# Antibody Fv contacts with biphenyl 2,3-dioxygenase

Target, a bacterial biphenyl 2,3-dioxygenase (possibly a single domain): MGFVKVGTVDQAPPGTAKVYEVEGKSIAVCNVGGKFYAIDDACTHDGGSLDQGELDGFEIECPRHAARFDVRSGEVTAPPADDPVTTFNVRVQGNDIELEV

Starting antibody Fv: VH: EVQLQESGPSLVKPSQTLSLTCSVTGDSITNGPWSWIRKFPGNKLEYMGYIVNQGNTDYHPSLKSRISITRDTSKNQYYLQLNSVTTEDTATYYCARLFSPYWGQGTSVTVSS VL: DIVLTQSPATLSVTPGDSVSLSCRASQSVSKHLHWYQQKSHESPRLLIKYASELLSGIPSRFSGSGSGTDFTLSINSVETEDFGMYFCQQDRTDPLTFGGGTKLEIK

Predicted starting complex, target first:
Amino acid sequence: MGFVKVGTVDQAPPGTAKVYEVEGKSIAVCNVGGKFYAIDDACTHDGGSLDQGELDGFEIECPRHAARFDVRSGEVTAPPADDPVTTFNVRVQGNDIELEV
Amino acid sequence: EVQLQESGPSLVKPSQTLSLTCSVTGDSITNGPWSWIRKFPGNKLEYMGYIVNQGNTDYHPSLKSRISITRDTSKNQYYLQLNSVTTEDTATYYCARLFSPYWGQGTSVTVSS
Amino acid sequence: DIVLTQSPATLSVTPGDSVSLSCRASQSVSKHLHWYQQKSHESPRLLIKYASELLSGIPSRFSGSGSGTDFTLSINSVETEDFGMYFCQQDRTDPLTFGGGTKLEIK
């Protein structure tokens, strides 16, 4: 099992996303109503940092050109992106956020 | 084209466990979320729960103590298990990919002694 | 849980009529409201996502509007194939919920 601690739950309060660097990857951890979802932080349109965008329900919006992605699937939900983002396994152990890459 | 097909028993006795399989073709089961929905007599739809790409599940609160949704990526299938059924669980059960046109045809399940 | 209240429960119309179906949410769902059609003996079919985005292949006589708590599905000039059940569904917040449905039937 390859889960590694990247941060703590207080760093990503509900309705927010926080990027973590782990094993050479930038991974956005999104908190939707106390549940955590992890996706590649790079927007597939132009590489914009998704953790800097707005999280609205399960949609995260790239701050550059407003492409949107569903954090549960990585699927594009609004243009200009047309490829999904990669999703990653995430769990909470006590107060710790852990990712498996 | 993504296709979903439900399979399982059409009749289950009260207190037993209902087990259904959704077989997916045309896409990987890792490209969800994948859900179970049921339609009661009287045309009421209930969203039972789903499994997301990250493997997490979310269940309707009224079902949380007796529902399980799991997947097997090697078979490209996902499953519904509903424990301790009663006649109120009689419904048509659908598997579906969230926010897409991809739904199974539905399978009618009757809970009766 | 977010309760979605659809009205009317039944709408009886003649082909060619234009209709509006209402969905009201118990709290804001932003634009995370979707519309499904279910004809007799068929699975539900997604018509509109995110309040107003018509899916490919759905006739342009269907349209959706609204945000927050008040949403409308409109059918301009109902055709005979449009009769059936219509459901709204929200995915702003878990658990995901459906409205009780509106039956569109021939008068």

The site comprised the strand residues Lys35, Tyr37, Asp56, Glu59, Arg68 and Asp70, and the loop residues Gly57, Phe58, Arg72, Ser73, Glu75, Thr77, Thr87, Phe88 and Asn89. Antibody residues carry H: or L: for the heavy or light chain, and target residues have no prefix. Numbering is sequential along each chain.

All structures and binding outcomes here were computed, and none was measured. Each candidate was built on and compared with the baseline, the best design up to that point.

## The heavy-chain loops and light-chain rim

Candidate 1 combined H:p.Arg97Tyr in CDR-H3 with L:p.Tyr50Gly in CDR-L2 and was predicted to be strongly deleterious. H:Arg97 had formed a salt bridge with Glu75, while L:Tyr50 had rested against Glu59 and Thr77. The mutant could not be placed reliably on the target. Losing the positive charge, the aromatic surface or both may have been responsible, and neither mutation was kept.

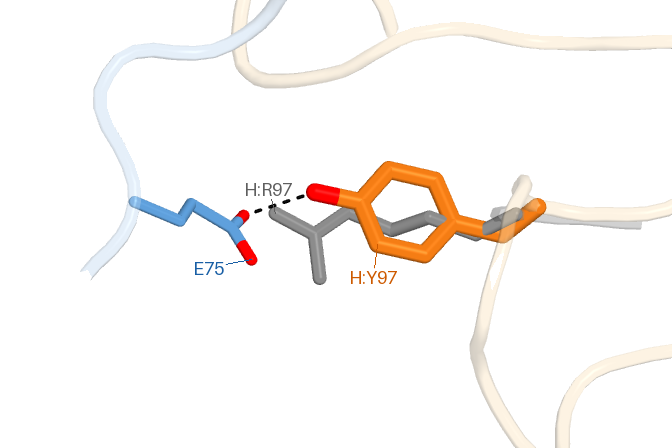
H:p.Arg97Tyr is shown with target Glu75, with the old side chain gray, the new one orange and the target blue. The close-ups each come from a single predicted structure, whose polar contacts are dashed; the discussion ignores those that don't recur across predictions.

Candidate 2, H:p.Gln54Leu in CDR-H2, was a much poorer predicted binder. The glutamine had hydrogen-bonded to the backbone of Ala38 and Val71 and lain against Thr87 and Phe88. A leucine side chain cannot make such bonds, which may explain why no dependable binding mode emerged in this background. The starting design remained the baseline.

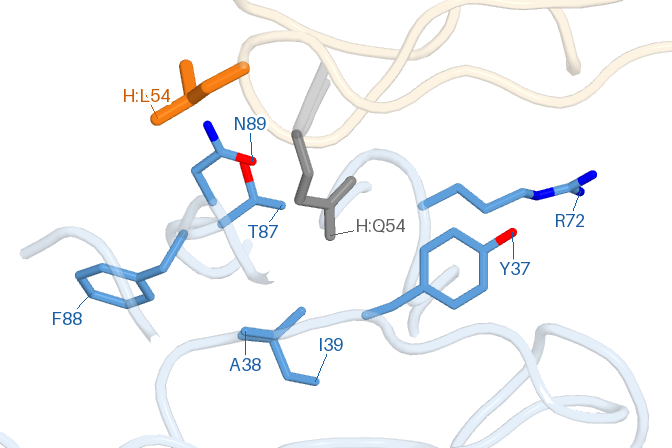
H:p.Gln54Leu is shown with target Tyr37, Ala38, Ile39, Arg72, Thr87, Phe88 and Asn89.

Candidate 3 introduced L:p.Arg92Tyr in CDR-L3, and the modelled interface improved. Arginine had paired with Asp56 and contacted Gly57, whereas tyrosine lay against both. A flat ring plausibly suited the exposed backbone around a glycine well enough to offset the lost salt bridge. This became the baseline.

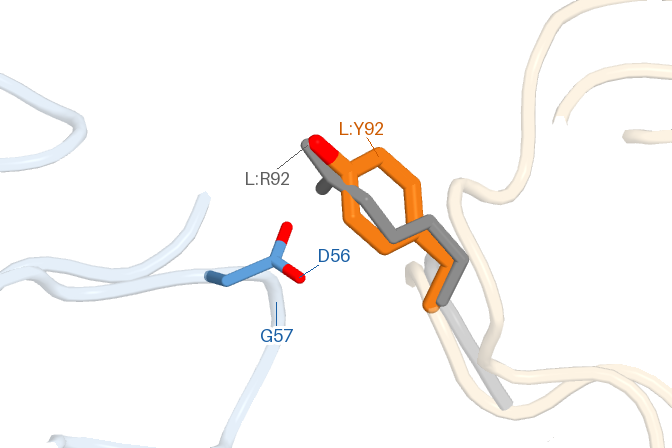
L:p.Arg92Tyr is shown with target Asp56 and Gly57.

Candidate 4 paired H:p.Pro33Ile in CDR-H1 with H:p.Gln54Leu and was a much better predicted binder. Isoleucine extended the proline's contact with Arg72 to include Ser73. Leucine sat against Phe88 and Asn89, where glutamine had met Thr87 and Phe88, and neighboring H:Asn53 gained a hydrogen bond to Thr87.

In the baseline for this candidate, H:Gln54 already lacked its earlier hydrogen bonds, so replacing it may have cost less than in candidate 2. The isoleucine may also have helped to seat the loops. Both mutations were carried forward, although their contributions could not be separated.

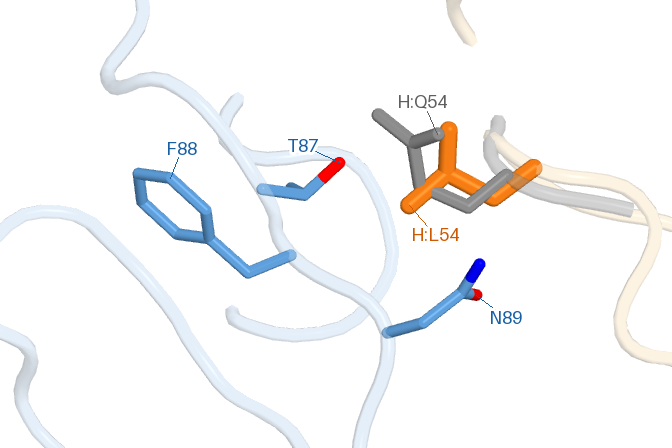
H:p.Gln54Leu is shown with target Thr87, Phe88 and Asn89.

## CDR-L3 and the surrounding loops

With candidate 5, L:p.Asp91Met in CDR-L3, the modelled interface deteriorated sharply. The aspartate had formed a salt bridge with Arg72 despite lying near the like-charged Asp70. Methionine only grazed Phe58 and Arg72, suggesting that the attraction had been worth more than relief from the repulsion. Aspartate was retained.

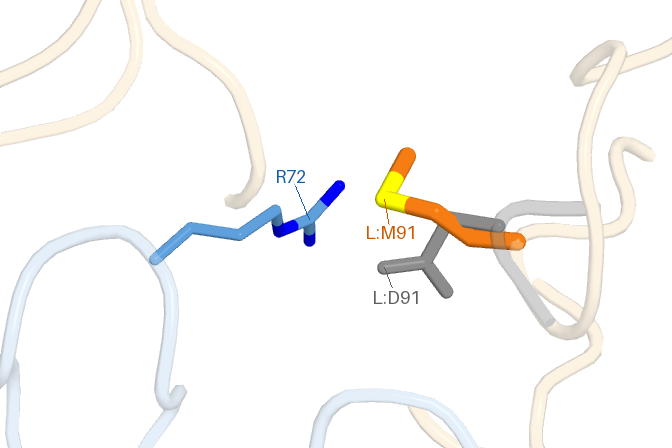
L:p.Asp91Met is shown with target Arg72.

Candidate 6 carried H:p.Leu98Ile in CDR-H3 and L:p.Ser30Pro in CDR-L1, and was predicted to be deleterious. The leucine's faint contact with Arg72 disappeared with isoleucine. Proline, lacking a hydroxyl, replaced the serine's hydrogen bond to Asp56 with a glancing contact. Adjacent L:Lys31 lost its salt bridge to Glu59 and moved away from the like-charged Arg68. A disturbed CDR-L1 was a plausible cause, but the mutations were not tested apart, and both were dropped.

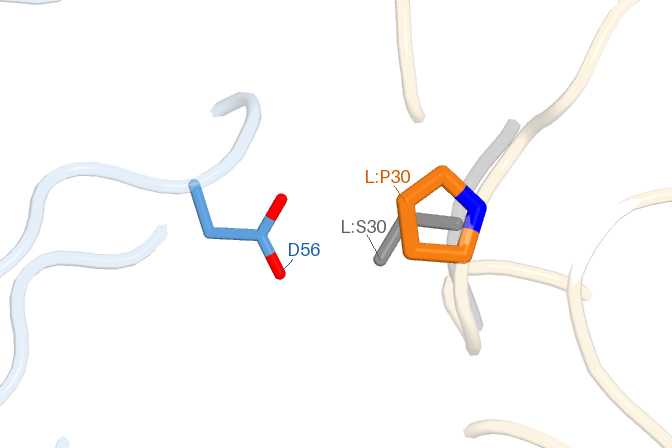
L:p.Ser30Pro is shown with target Asp56.

Candidate 7, with H:p.Asn53Leu in CDR-H2 and L:p.Tyr92Thr in CDR-L3, was a poorer predicted binder. The asparagine had lain against Ser73 and hydrogen-bonded to its backbone and to Thr87; leucine merely brushed Thr87. Threonine exchanged the tyrosine's packing against Asp56 and Gly57 for marginal contacts with Val32, Gly57 and Phe58. Either the missing amide or the missing ring could have mattered, and the baseline stood.

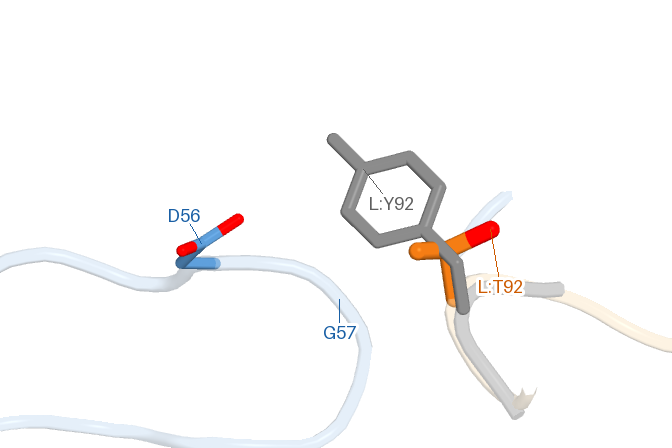
L:p.Tyr92Thr is shown with target Asp56 and Gly57.

Candidate 8 tested L:p.Asp91Gly, and the modelled interface deteriorated. Glycine gave up the Arg72 salt bridge and left only a slight contact with Phe58. The penalty was smaller than with methionine, perhaps because no replacement side chain had to be accommodated. The mutation was discarded.

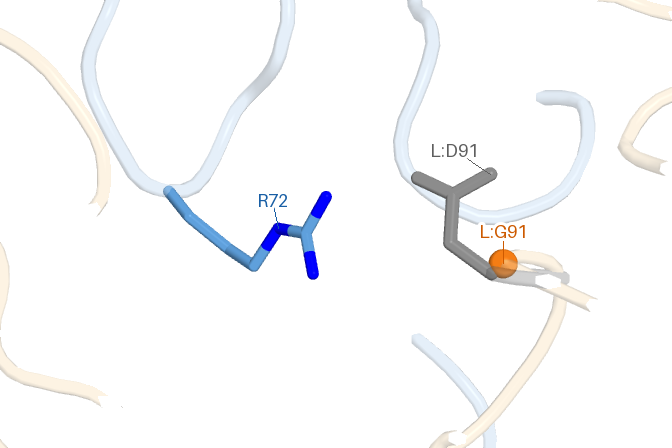
L:p.Asp91Gly is shown with target Arg72.

In candidate 9, L:p.Asp91Trp was predicted to be strongly deleterious. Tryptophan removed the salt bridge and only skimmed Phe58 and Glu59. Hydrogen bonds appeared from H:Tyr50 to Arg72 and from L:His32 to Glu59, and H:Phe99 met Thr77. However, H:Ile33 lost its contact with Arg72, and L:Lys31 parted from Glu59 and Arg68. All three substitutions thus pointed to a need for the negative charge, with bulk probably adding to the cost. Aspartate stayed.

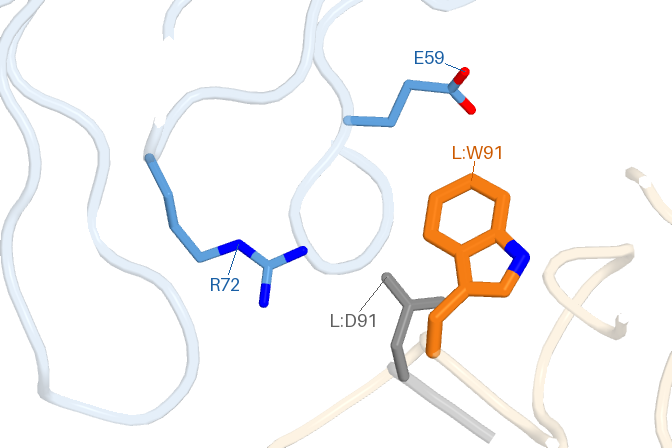
L:p.Asp91Trp is shown with target Glu59 and Arg72.

## Contacts around Lys35, Arg72 and Glu75

Candidate 10, H:p.Asp58Glu in CDR-H2, was predicted to be beneficial. Both acids formed a salt bridge with Lys35, so the contacts alone did not explain the difference. The extra methylene may have let the carboxylate reach the lysine more comfortably. Glutamate was adopted into the baseline.

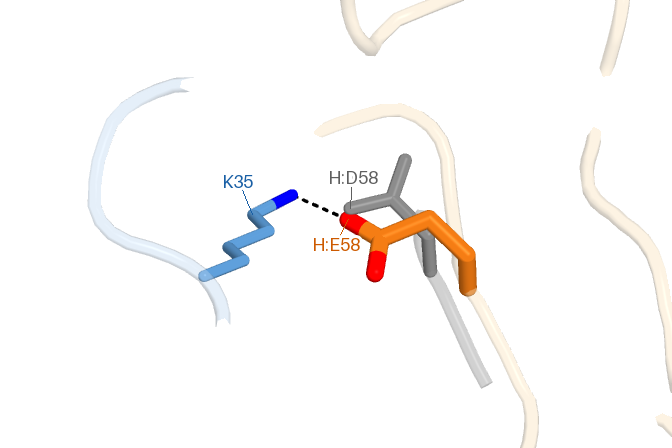
H:p.Asp58Glu is shown with target Lys35.

Candidate 11 joined H:p.Leu98Met in CDR-H3 to L:p.Thr93Pro in CDR-L3, and the modelled interface deteriorated markedly. Methionine, like leucine, scarcely reached Arg72, while proline lost the threonine's light contact with Phe58. L:Tyr92 shifted from Asp56 to Val32, L:His32 shifted from Glu59 to Gly57, and H:Tyr50 gained a hydrogen bond to Arg72. Proline may have reshaped CDR-L3, though its effect was not isolated. Neither mutation was retained.

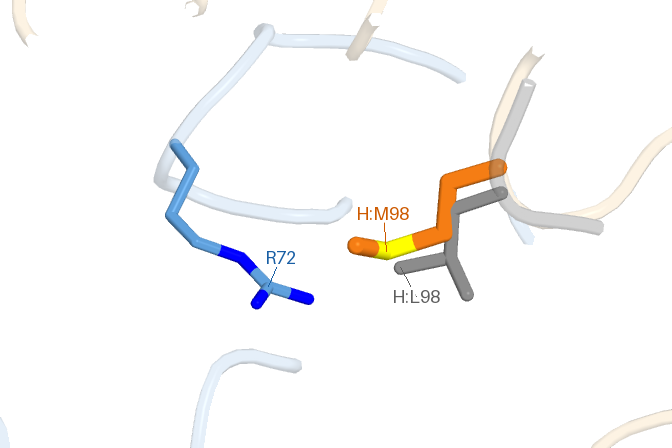
H:p.Leu98Met is shown with target Arg72.

For candidate 12, H:p.Arg97Lys in CDR-H3 was predicted to be roughly neutral. Lysine preserved the salt bridge with Glu75, suggesting that a positive charge served here without arginine's particular geometry. The baseline kept arginine.

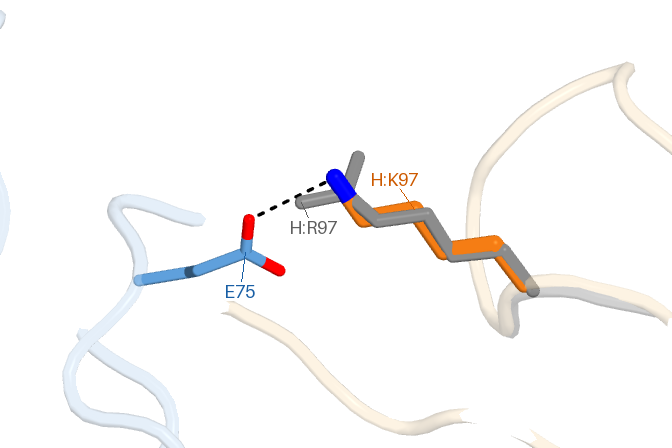
H:p.Arg97Lys is shown with target Glu75.

Candidate 13 made H:p.Val52Asp in CDR-H2 and was a poorer predicted binder. Both residues made only marginal contact with Arg72, and the new acid formed no salt bridge. Elsewhere, H:Leu54 gained contact with Thr87, H:Glu58 packed against Lys35, and L:Tyr92 hydrogen-bonded to Asp56. These gains did not account for the decline, which may have reflected the cost of shielding an unpaired charge from water. Valine was kept.

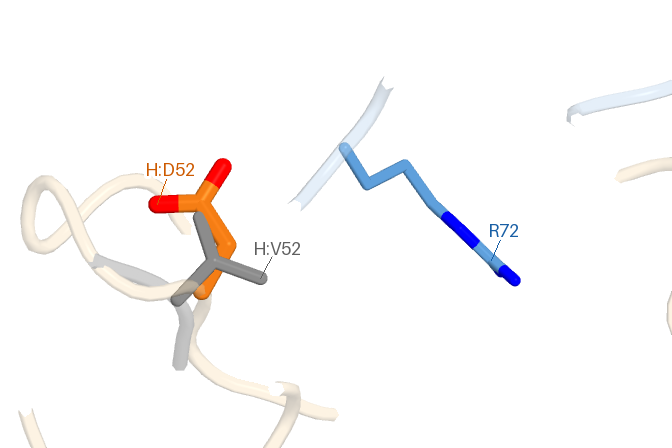
H:p.Val52Asp is shown with target Arg72.

Candidate 14 combined H:p.Leu98Phe in CDR-H3 with L:p.Asp94Phe in CDR-L3, and the modelled interface deteriorated. The heavy-chain ring, like leucine, only brushed Arg72. The light-chain ring sacrificed a salt bridge with Lys35 for a faint contact with Phe58, although H:Glu58 gained packing against that lysine. The lost charge pair may have contributed, but neither mutation could be blamed alone, and both were left behind.

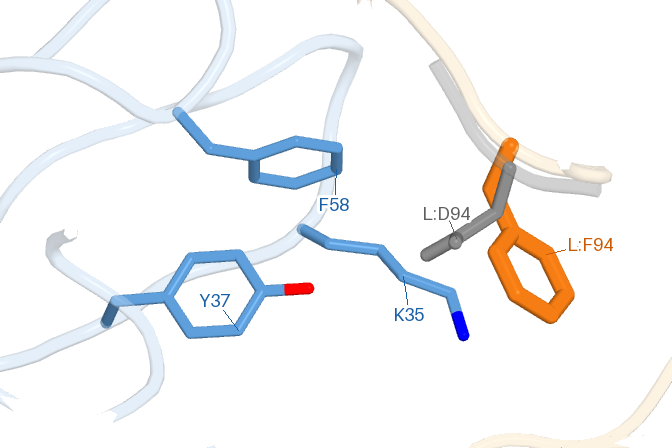
L:p.Asp94Phe is shown with target Lys35, Tyr37 and Phe58.

Candidate 15, H:p.Leu98Tyr in CDR-H3, was predicted to be deleterious. Tyrosine made no more of the slight Arg72 contact than leucine had, and H:Asn56 lost a hydrogen bond to Asn89. The larger side chain may have nudged the heavy chain without adding useful surface. Leucine remained.

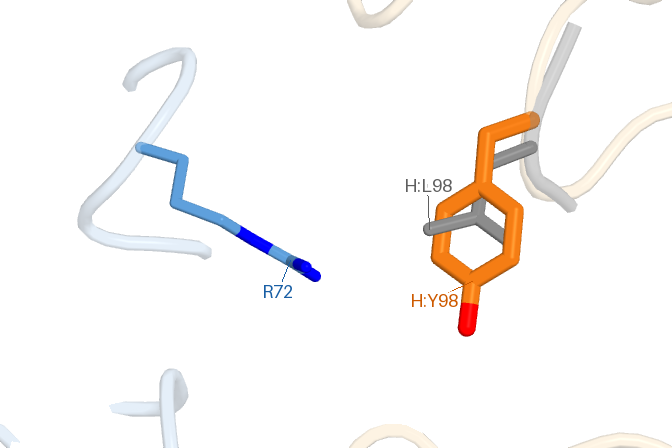
H:p.Leu98Tyr is shown with target Arg72.

## The assembled interface

The best design was candidate 10, which carried H:p.Pro33Ile, H:p.Gln54Leu, H:p.Asp58Glu and L:p.Arg92Tyr. It was a much better predicted binder than the starting Fv, and its interface was modelled with confidence.

Final Fv: VH: EVQLQESGPSLVKPSQTLSLTCSVTGDSITNGIWSWIRKFPGNKLEYMGYIVNLGNTEYHPSLKSRISITRDTSKNQYYLQLNSVTTEDTATYYCARLFSPYWGQGTSVTVSS VL: DIVLTQSPATLSVTPGDSVSLSCRASQSVSKHLHWYQQKSHESPRLLIKYASELLSGIPSRFSGSGSGTDFTLSINSVETEDFGMYFCQQDYTDPLTFGGGTKLEIK

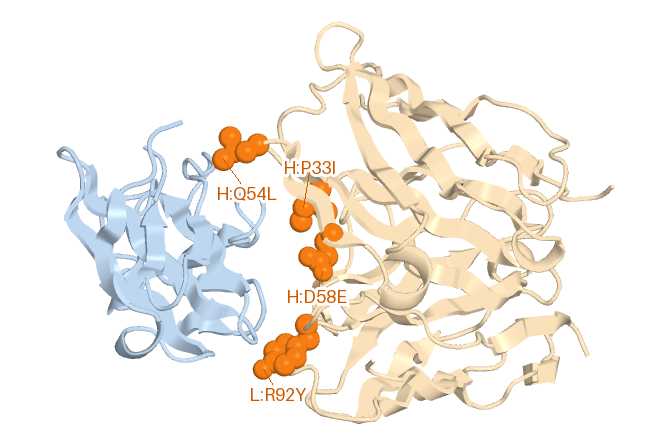
The whole final complex is shown with the target pale blue, the binder pale orange and the side chains that differ from the start as orange spheres.

The predictions favored charges matched to specific partners. These were aspartate at L:91 for Arg72, arginine or lysine at H:97 for Glu75, and acids at H:58 and L:94 for Lys35, with glutamate preferred at H:58. In the final model, L:Lys31 also paired with Asp56 and Glu59, and L:Glu53 with Arg68.

Around these pairs, the models favored tyrosine at L:92 over Asp56 and Gly57, and the combination of H:Ile33 against Arg72 and Ser73 with H:Leu54 against Phe88 and Asn89. H:Tyr50 covered Arg72, and L:Tyr50 covered Glu59 and Thr77. Polar side chains supplied hydrogen bonds from L:Ser30 and L:His32 to Asp56, from H:Asn53 to the Ser73 backbone, and from H:Asn56 to Asn89, though none was tested individually.

The predictions disfavored uncharged replacements at L:91, especially bulky ones, as well as an acid at H:52, tyrosine at H:98, and leucine at H:54 as a lone change to the starting Fv. Prolines at L:30 and L:93, and the other replacements of H:Leu98, appeared only in poorer double mutants, so the case for avoiding them was less certain.